Client: The target is the peptidoglycan-associated lipoprotein Pal from Acidithiobacillus, with this sequence: MPQNLRVHFAFNSGAMDAQAQQIATQNAQFMVAHPHVQVRLEGNTDDRGTQEYNLALGEQRAETVKQFLQSQGVSAARISTVSFGKDNPLCTTNDSACWARNRRVDFVYSGGYNG

The starting nanobody, numbered sequentially rather than by an antibody scheme, is: QVQLQESGGGLVQAGGSLRLSCAASGRTSGILIMGWFRKAPGKEREFVAAIVWSTGRTYYADSVKGRFAFSRDNAKNTVYLQMNSLKPEDTAVYYCVADAEPSPDSDDYSTKDYWGQGTQVTVSS

Predicted structure:
Amino acid sequence: MPQNLRVHFAFNSGAMDAQAQQIATQNAQFMVAHPHVQVRLEGNTDDRGTQEYNLALGEQRAETVKQFLQSQGVSAARISTVSFGKDNPLCTTNDSACWARNRRVDFVYSGGYNG
Amino acid sequence: QVQLQESGGGLVQAGGSLRLSCAASGRTSGILIMGWFRKAPGKEREFVAAIVWSTGRTYYADSVKGRFAFSRDNAKNTVYLQMNSLKPEDTAVYYCVADAEPSPDSDDYSTKDYWGQGTQVTVSS
């Protein structure tokens, strides 16, 4: 199982930077090597703005990661997405460090290996 | 790199309807989200509606849910906002917004927010 199961995003961004692409590549390599593993990609935002907008942004973040995994050879049937918007925070303090932690997609694996 | 042109604004009586259009041109293959925001005098810019391009799922602000409907025409890279049961509180400049990924040969991985010029909607009582 990859050491890093989380990619982060800049404010109001749905695109992956180079670091996020590197982490997603490592996870794609794991999935290719373990063909029965499935992943749920969980899209999240910081708490600025409305939940309705943040649901759309979280969904786009998860979909961007899914499209990247597919480009690396992972079947779409093995990848599901969900958006929590701002309603699944890692932290609730009103500062830039907490906001940065919350702007993320989490990789949640299943299919007999769950580390 | 993406240009957005809104149309369909105007003056309408309360209870009436308008349909806004936003045509996208330029490098439209990178569009991730399209949406509508509005700005009324003395208020902060407010989210109205969005569509996630890859899934087609739509999201609405609570203040417009059930009255406004967002749709798209992929063949023409155009989105629409059907606004029904309009209220004076809906009076604002409505902006079409596209959130798009950067060019494939760019070093900048940040998404780009593209905004239209805005179209005035005025709802009289």

Consultant: Every structure and change in binding discussed here comes from computation, and none from measurement.

Client: What does Y109E do? The binder's Tyr109, in CDR3, rests against the target's Asp17 and Ala18.

Consultant: It is predicted to be advantageous, and this mutant becomes the running best. Glu109 only grazes Asp17. The contacts don't explain the gain, since the mutation gives up packing and brings one acid near another.

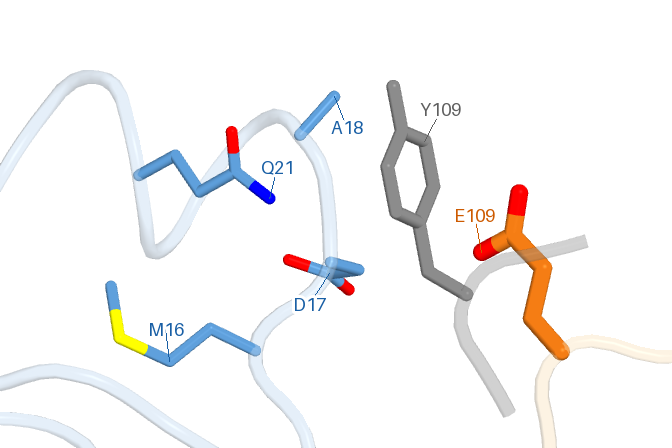
Y109E beside target Asp17 and Ala18, with the old side chain gray, the new one orange and target residues blue. Each close-up shows one of several predicted models, with close polar atoms joined by dashes; only those that persist from model to model count as bonds in the text.

Client: What about D99L, also in CDR3? Asp99 just brushes the target's Tyr53.

Consultant: The mutation is predicted to be damaging, so Asp99 stays. The mutant has no reliable placement on Pal, and the loss of so faint a contact hardly accounts for that.

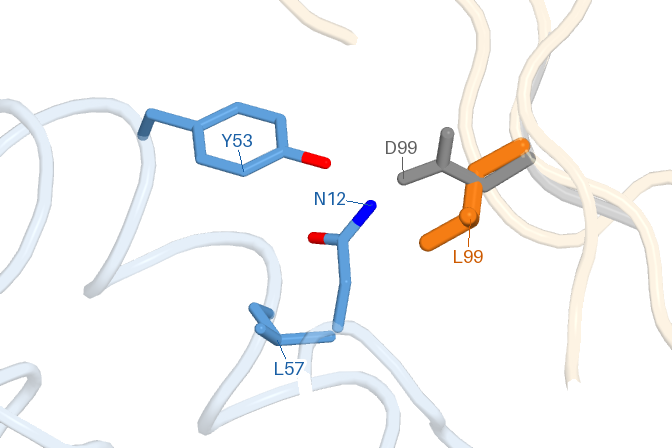
D99L with target Asn12, Tyr53 and Leu57.

Client: In CDR1, Ile33 lies against Leu57 and Gln60 on a target helix. How does I33T fare?

Consultant: It is predicted to be severely damaging, and the complex loses any dependable arrangement. Threonine keeps the branched shape but is smaller and more polar, so it probably covers the greasy Leu57 poorly. Ile33 stays.

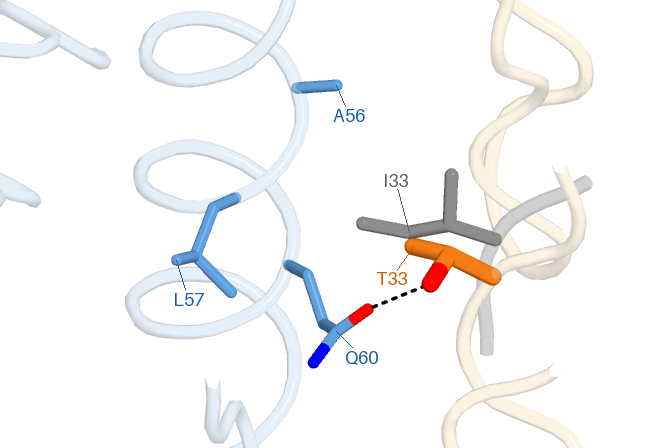
I33T with target Ala56, Leu57 and Gln60.

Client: Suppose L32S, I33H and P102A come together. In CDR1, Leu32 contacts the target's Gly14 and Gln60, and Ile33 its Leu57 and Gln60. Pro102, in CDR3, skims its Ala15.

Consultant: The combination is predicted to be very damaging and is dropped. The binding geometry becomes uncertain. A polar ring at binder position 33 could suit that site badly, as threonine seems to, but no single mutation can be blamed.

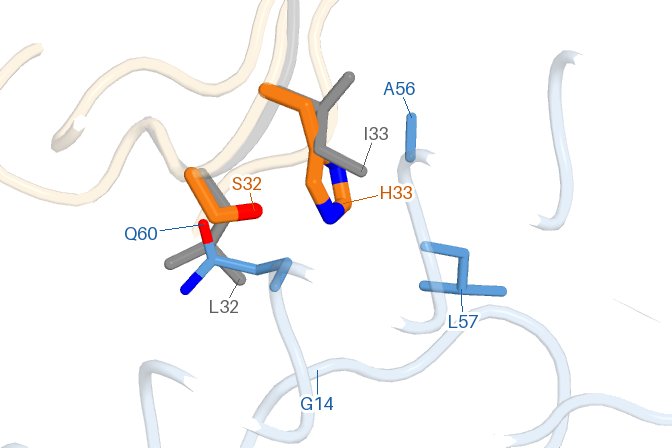
I33H and L32S overlaid on the earlier design's pose, with target Gly14, Ala56, Leu57 and Gln60.

Client: And Y59W in CDR2? Tyr59 sits against the target's Leu55, Ala56 and Glu59, and hydrogen-bonds to that glutamate.

Consultant: This one is predicted to be highly damaging, with no trustworthy docked structure. Tyrosine offers a ring for the nonpolar helix surface and a hydroxyl for the acid. Tryptophan is bulkier and holds its donor elsewhere, so it probably cannot do both jobs. Tyr59 is retained.

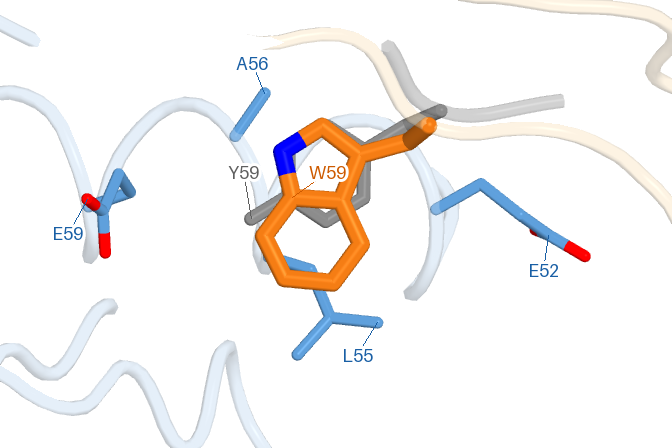
Y59W with target Leu55, Ala56 and Glu59.

Client: Asp113 in CDR3 hydrogen-bonds to the target's Asn12. What happens with D113E?

Consultant: Although the charge is unchanged, the mutation is predicted to be damaging, and the mutant's position on Pal is unresolved. The extra methylene may carry the carboxylate past the spot where Asn12 can bond to it. Asp113 remains.

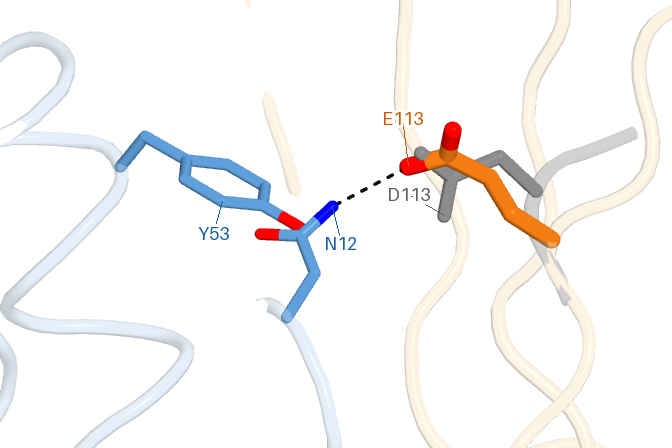
D113E with target Asn12 and Tyr53.

Client: How about I33L? The binder's Ile33 still meets the target's Leu57 and Gln60.

Consultant: Leucine is predicted to be advantageous and joins Glu109 in the running best. It settles against the target's Ala56. It keeps the size and nonpolar character that threonine gives up, and branching farther from the backbone may fit this helix face better.

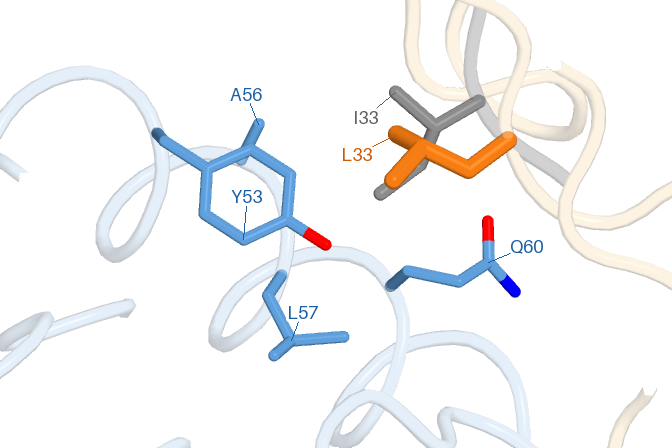
I33L with target Ala56, Leu57 and Gln60.

Client: Thr111 in CDR3 leans on the target's Ser13 and hydrogen-bonds to it. What does T111S bring?

Consultant: It is predicted to be advantageous too, and is carried forward. Ser111 bonds to Ser13 through both side chain and backbone, and also to the backbone of the target's Gly14. Removing the methyl probably lets the two loops draw closer. The binder's Glu109 also comes to rest against the target's Asp17, despite their like charges.

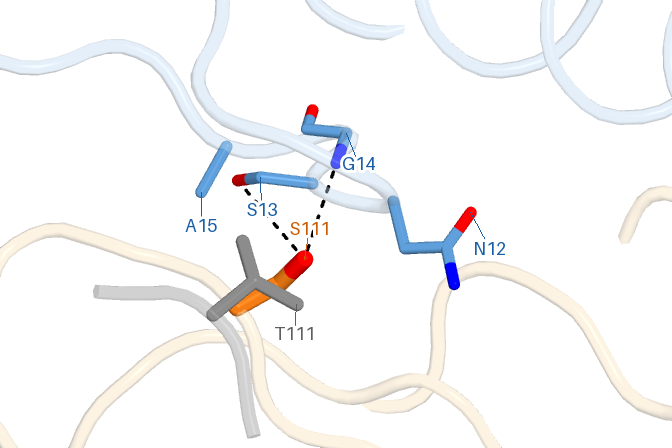
T111S with target Ser13, Gly14 and Ala15.

Client: Its neighbor Lys112 has no lasting contact with Pal. What is the result of K112T?

Consultant: The prediction is that it is damaging, so Lys112 stays. Thr112 grazes the target's Asn12 and Ser13, and the binder's Asp113 gains a hydrogen bond to Asn12. However, Ser111 loses its backbone bond to Ser13, and Glu109 loses its hold on the target's Asp17 and Ala18. CDR3 seems to shift, giving up more than it gains.

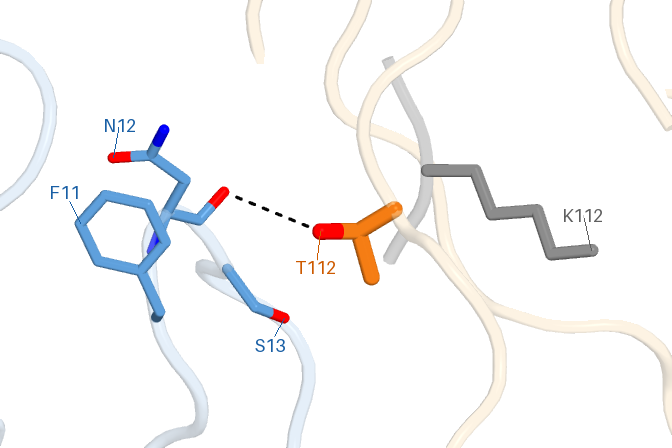
K112T with target Asn12 and Ser13.

Client: What does D99L do in the current running best, where Asp99 lightly touches the target's Asn12, Gly14 and Gln60?

Consultant: Here it is predicted to be tolerated, with essentially no change, and is not adopted. Leu99 keeps those faint contacts and also brushes the target's Leu57. The binder's Ser111 gains packing with the target's Ser13 and a bond to the backbone of Ala15. The same mutation was damaging before Leu33 and Ser111 arrived, so its effect appears to depend on its surroundings.

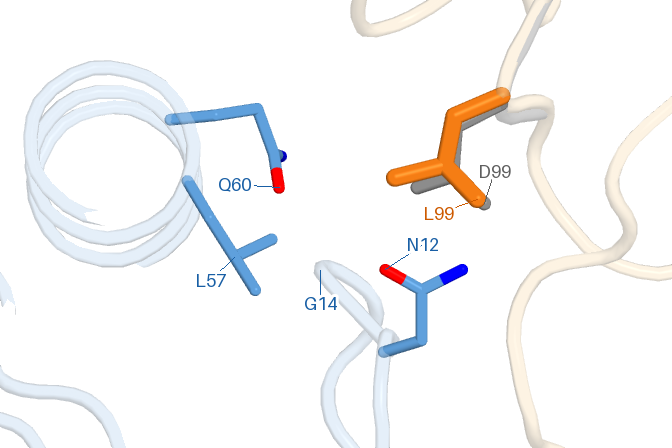
D99L with target Asn12, Gly14, Leu57 and Gln60.

Client: And D99G, starting from that same aspartate and its light contacts?

Consultant: Glycine is predicted to be strongly damaging and is discarded. Only a faint touch on the target's Gln60 remains. Ser111 loses its backbone bond to the target's Ser13, and Glu109 moves off Asp17. A flexible glycine at the base of CDR3 may loosen the whole loop.

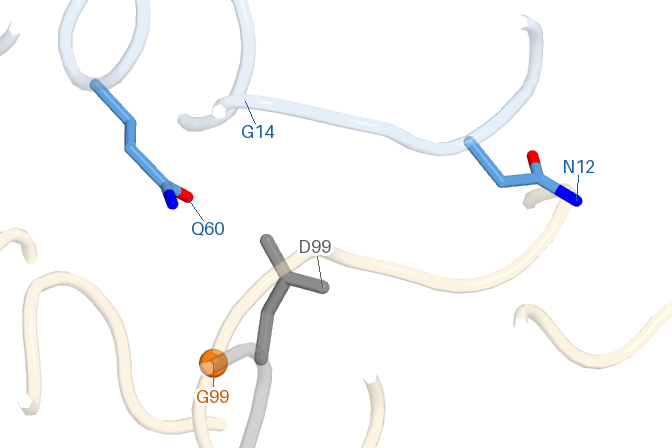
D99G with target Asn12, Gly14 and Gln60.

Client: Take E101A with P102Y, both in CDR3. Glu101 makes no consistent contact, and Pro102 skims the target's Ala15.

Consultant: Together they are predicted to be damaging, and neither is kept. Ala101 meets Ala15, Tyr102 finds no stable partner, and the binder's Glu109 no longer sits close to the target's Asp17. Losing the proline's rigidity might matter, but the two mutations cannot be separated.

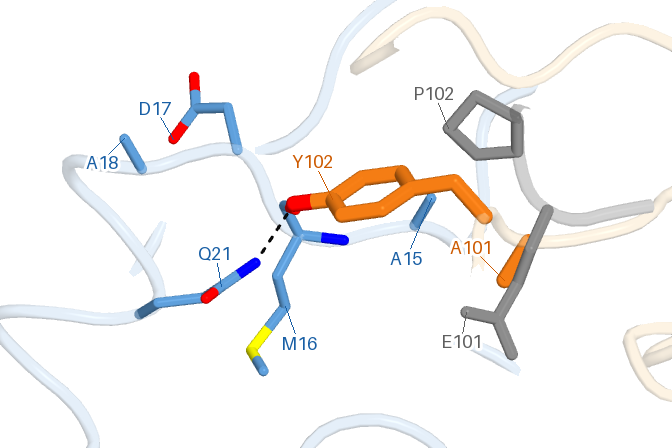
P102Y and E101A with target Ala15, Asp17 and Ala18.

Client: What about L32G, S54A and D99L together? Leu32 contacts the target's Gly14 and Gln60, Ser54 in CDR2 hydrogen-bonds to its Glu63, and Asp99 brushes its Asn12, Gly14 and Gln60.

Consultant: This mutant is predicted to be advantageous, and all three mutations enter the running best. Gly32 only grazes Gln60, Ala54 rests against Glu63, and Leu99 fits against Asn12. Glu109 loses its contacts with the target's Asp17 and Ala18, and Ser111 its backbone bond to Ser13, so the contacts offer no simple explanation. Since D99L alone was neutral, the gain presumably needs at least one of the others. Trimming Leu32 might make room for Leu99.

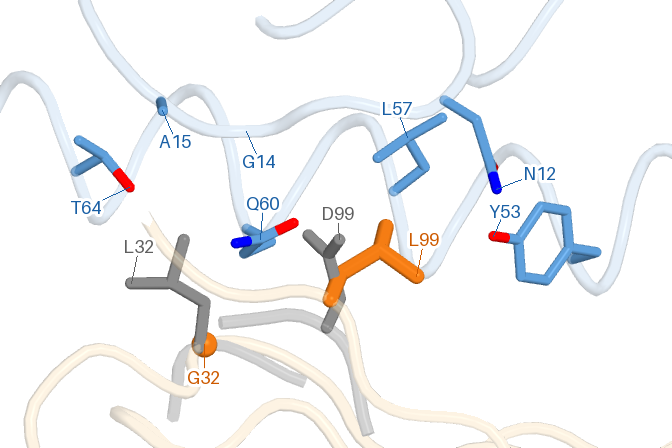
D99L and L32G with target Asn12, Gly14, Leu57 and Gln60.

Client: With the binder's Leu99 now against the target's Asn12, how does L99K compare?

Consultant: It is predicted to be damaging, so Leu99 stays. Yet Lys99 hydrogen-bonds to the side chain and backbone of Asn12 and lies along the target's Leu57, while Ser111 regains its backbone bond to Ser13. Partly burying a positive charge may cost more than those bonds repay.

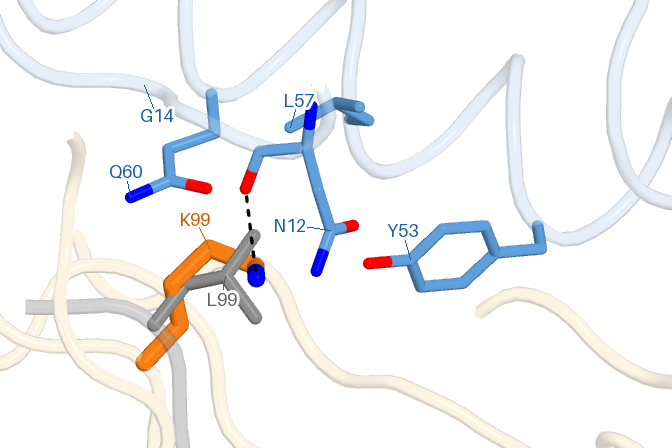
L99K with target Asn12, Tyr53 and Leu57.

Client: Glu109 in the binder now only grazes the target's Asp17. What if E109Y restores the original residue?

Consultant: The reversal is predicted to be tolerated, making no real difference, and Glu109 is kept. Tyr109 again rests against Asp17 and Ala18. That packing seems to be worth little, and glutamate's earlier advantage does not show in this background.

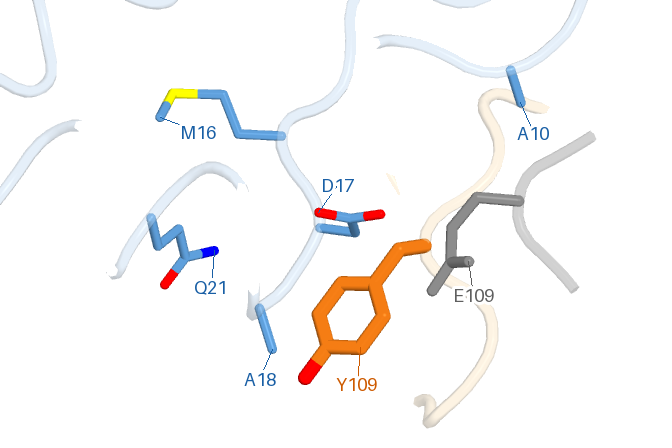
E109Y with target Asp17, Ala18 and Gln21.

Client: Consider W53M in CDR2 with K112T in CDR3. Neither the binder's Trp53 nor its Lys112 keeps a contact with Pal.

Consultant: The pair is predicted to be advantageous and becomes part of the running best. Met53 also stays clear of the target, while Thr112 hydrogen-bonds to the target's Ser13. That bond is a plausible contributor, but K112T alone was damaging in an earlier background. The difference could come from Met53 or from the mutations adopted in between.

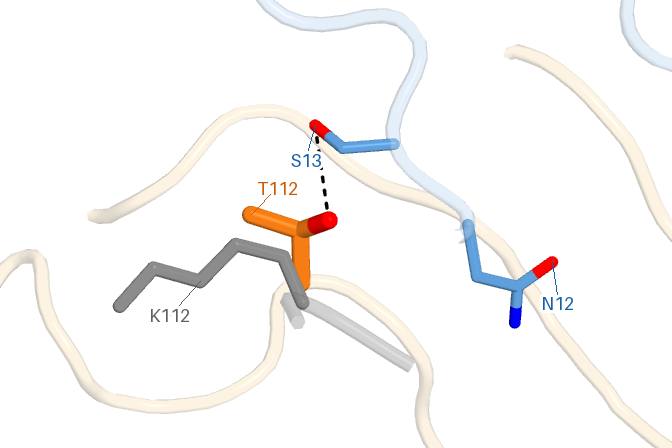
K112T with target Asn12 and Ser13.

Client: The binder's Glu101 now lies against the target's Ala15. What does E101L do?

Consultant: It is predicted to be severely damaging, and Glu101 is retained. Leu101 contacts the target's Thr64 instead of Ala15. Swapping the charged side chain for a greasy one may draw this part of CDR3 away from the target's loop and toward its helix.

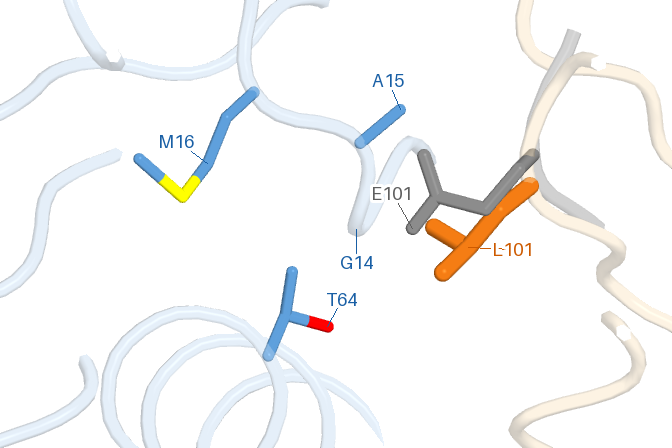
E101L with target Ala15 and Thr64.

Client: And T55Y in CDR2? Thr55 hydrogen-bonds to the target's Glu59 and sits against its Glu63.

Consultant: A heavily damaging result is predicted, so Thr55 stays. Tyr55 still lies against Glu63 and now hydrogen-bonds to it, but the bond to Glu59 is gone. The long ring probably puts the hydroxyl too far out for Glu59, and Glu63 appears to be a poor substitute.

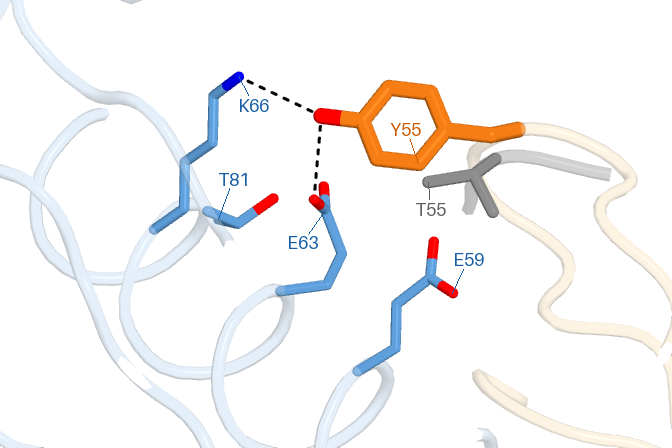
T55Y with target Glu59 and Glu63.

Client: Which design comes out best overall?

Consultant: The mutant carrying L32G, I33L, W53M, S54A, D99L, Y109E, T111S and K112T. It is predicted to bind far better than the starting nanobody, with a confidently modelled interface. Its sequence is: QVQLQESGGGLVQAGGSLRLSCAASGRTSGIGLMGWFRKAPGKEREFVAAIVMATGRTYYADSVKGRFAFSRDNAKNTVYLQMNSLKPEDTAVYYCVALAEPSPDSDDESSTDYWGQGTQVTVSS

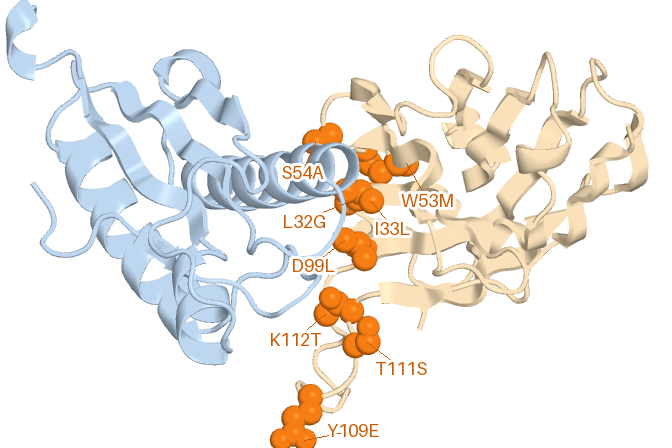
The final complex, with the target pale blue, the binder pale orange and the side chains that differ from the start as orange spheres.

Client: So what does this target want from a binder?

Consultant: The predictions favor nonpolar cover for the helix face that bears the target's Tyr53, Leu55, Ala56 and Gln60. The binder supplies it with framework Phe37 and Phe47, along with Leu33, Val52 and Tyr59. Position 33 does best with a full-sized aliphatic side chain, leucine ahead of isoleucine.

The target's Glu59 is met by hydrogen bonds from the binder's Thr55 and Tyr59 and a salt bridge from Arg57. Larger replacements at 55 and 59 fare very badly, while Arg57 and the phenylalanines are untested.

On the target's loop from Asn12 to Ala15, the predictions favor short polar side chains in CDR3. Asp113 bonds to Asn12 and Thr112 to Ser13, and serine outdoes threonine at 111, though its contacts vary with the background. Leu99 rests against Asn12, and Glu101 and Pro102 against Ala15.

They disfavor threonine at binder position 33, glycine or lysine at 99, leucine at 101 and a longer acid at 113. Extra contacts alone do not assure a predicted gain, and mutations at 99, 109 and 112 need judging alongside the rest of the design.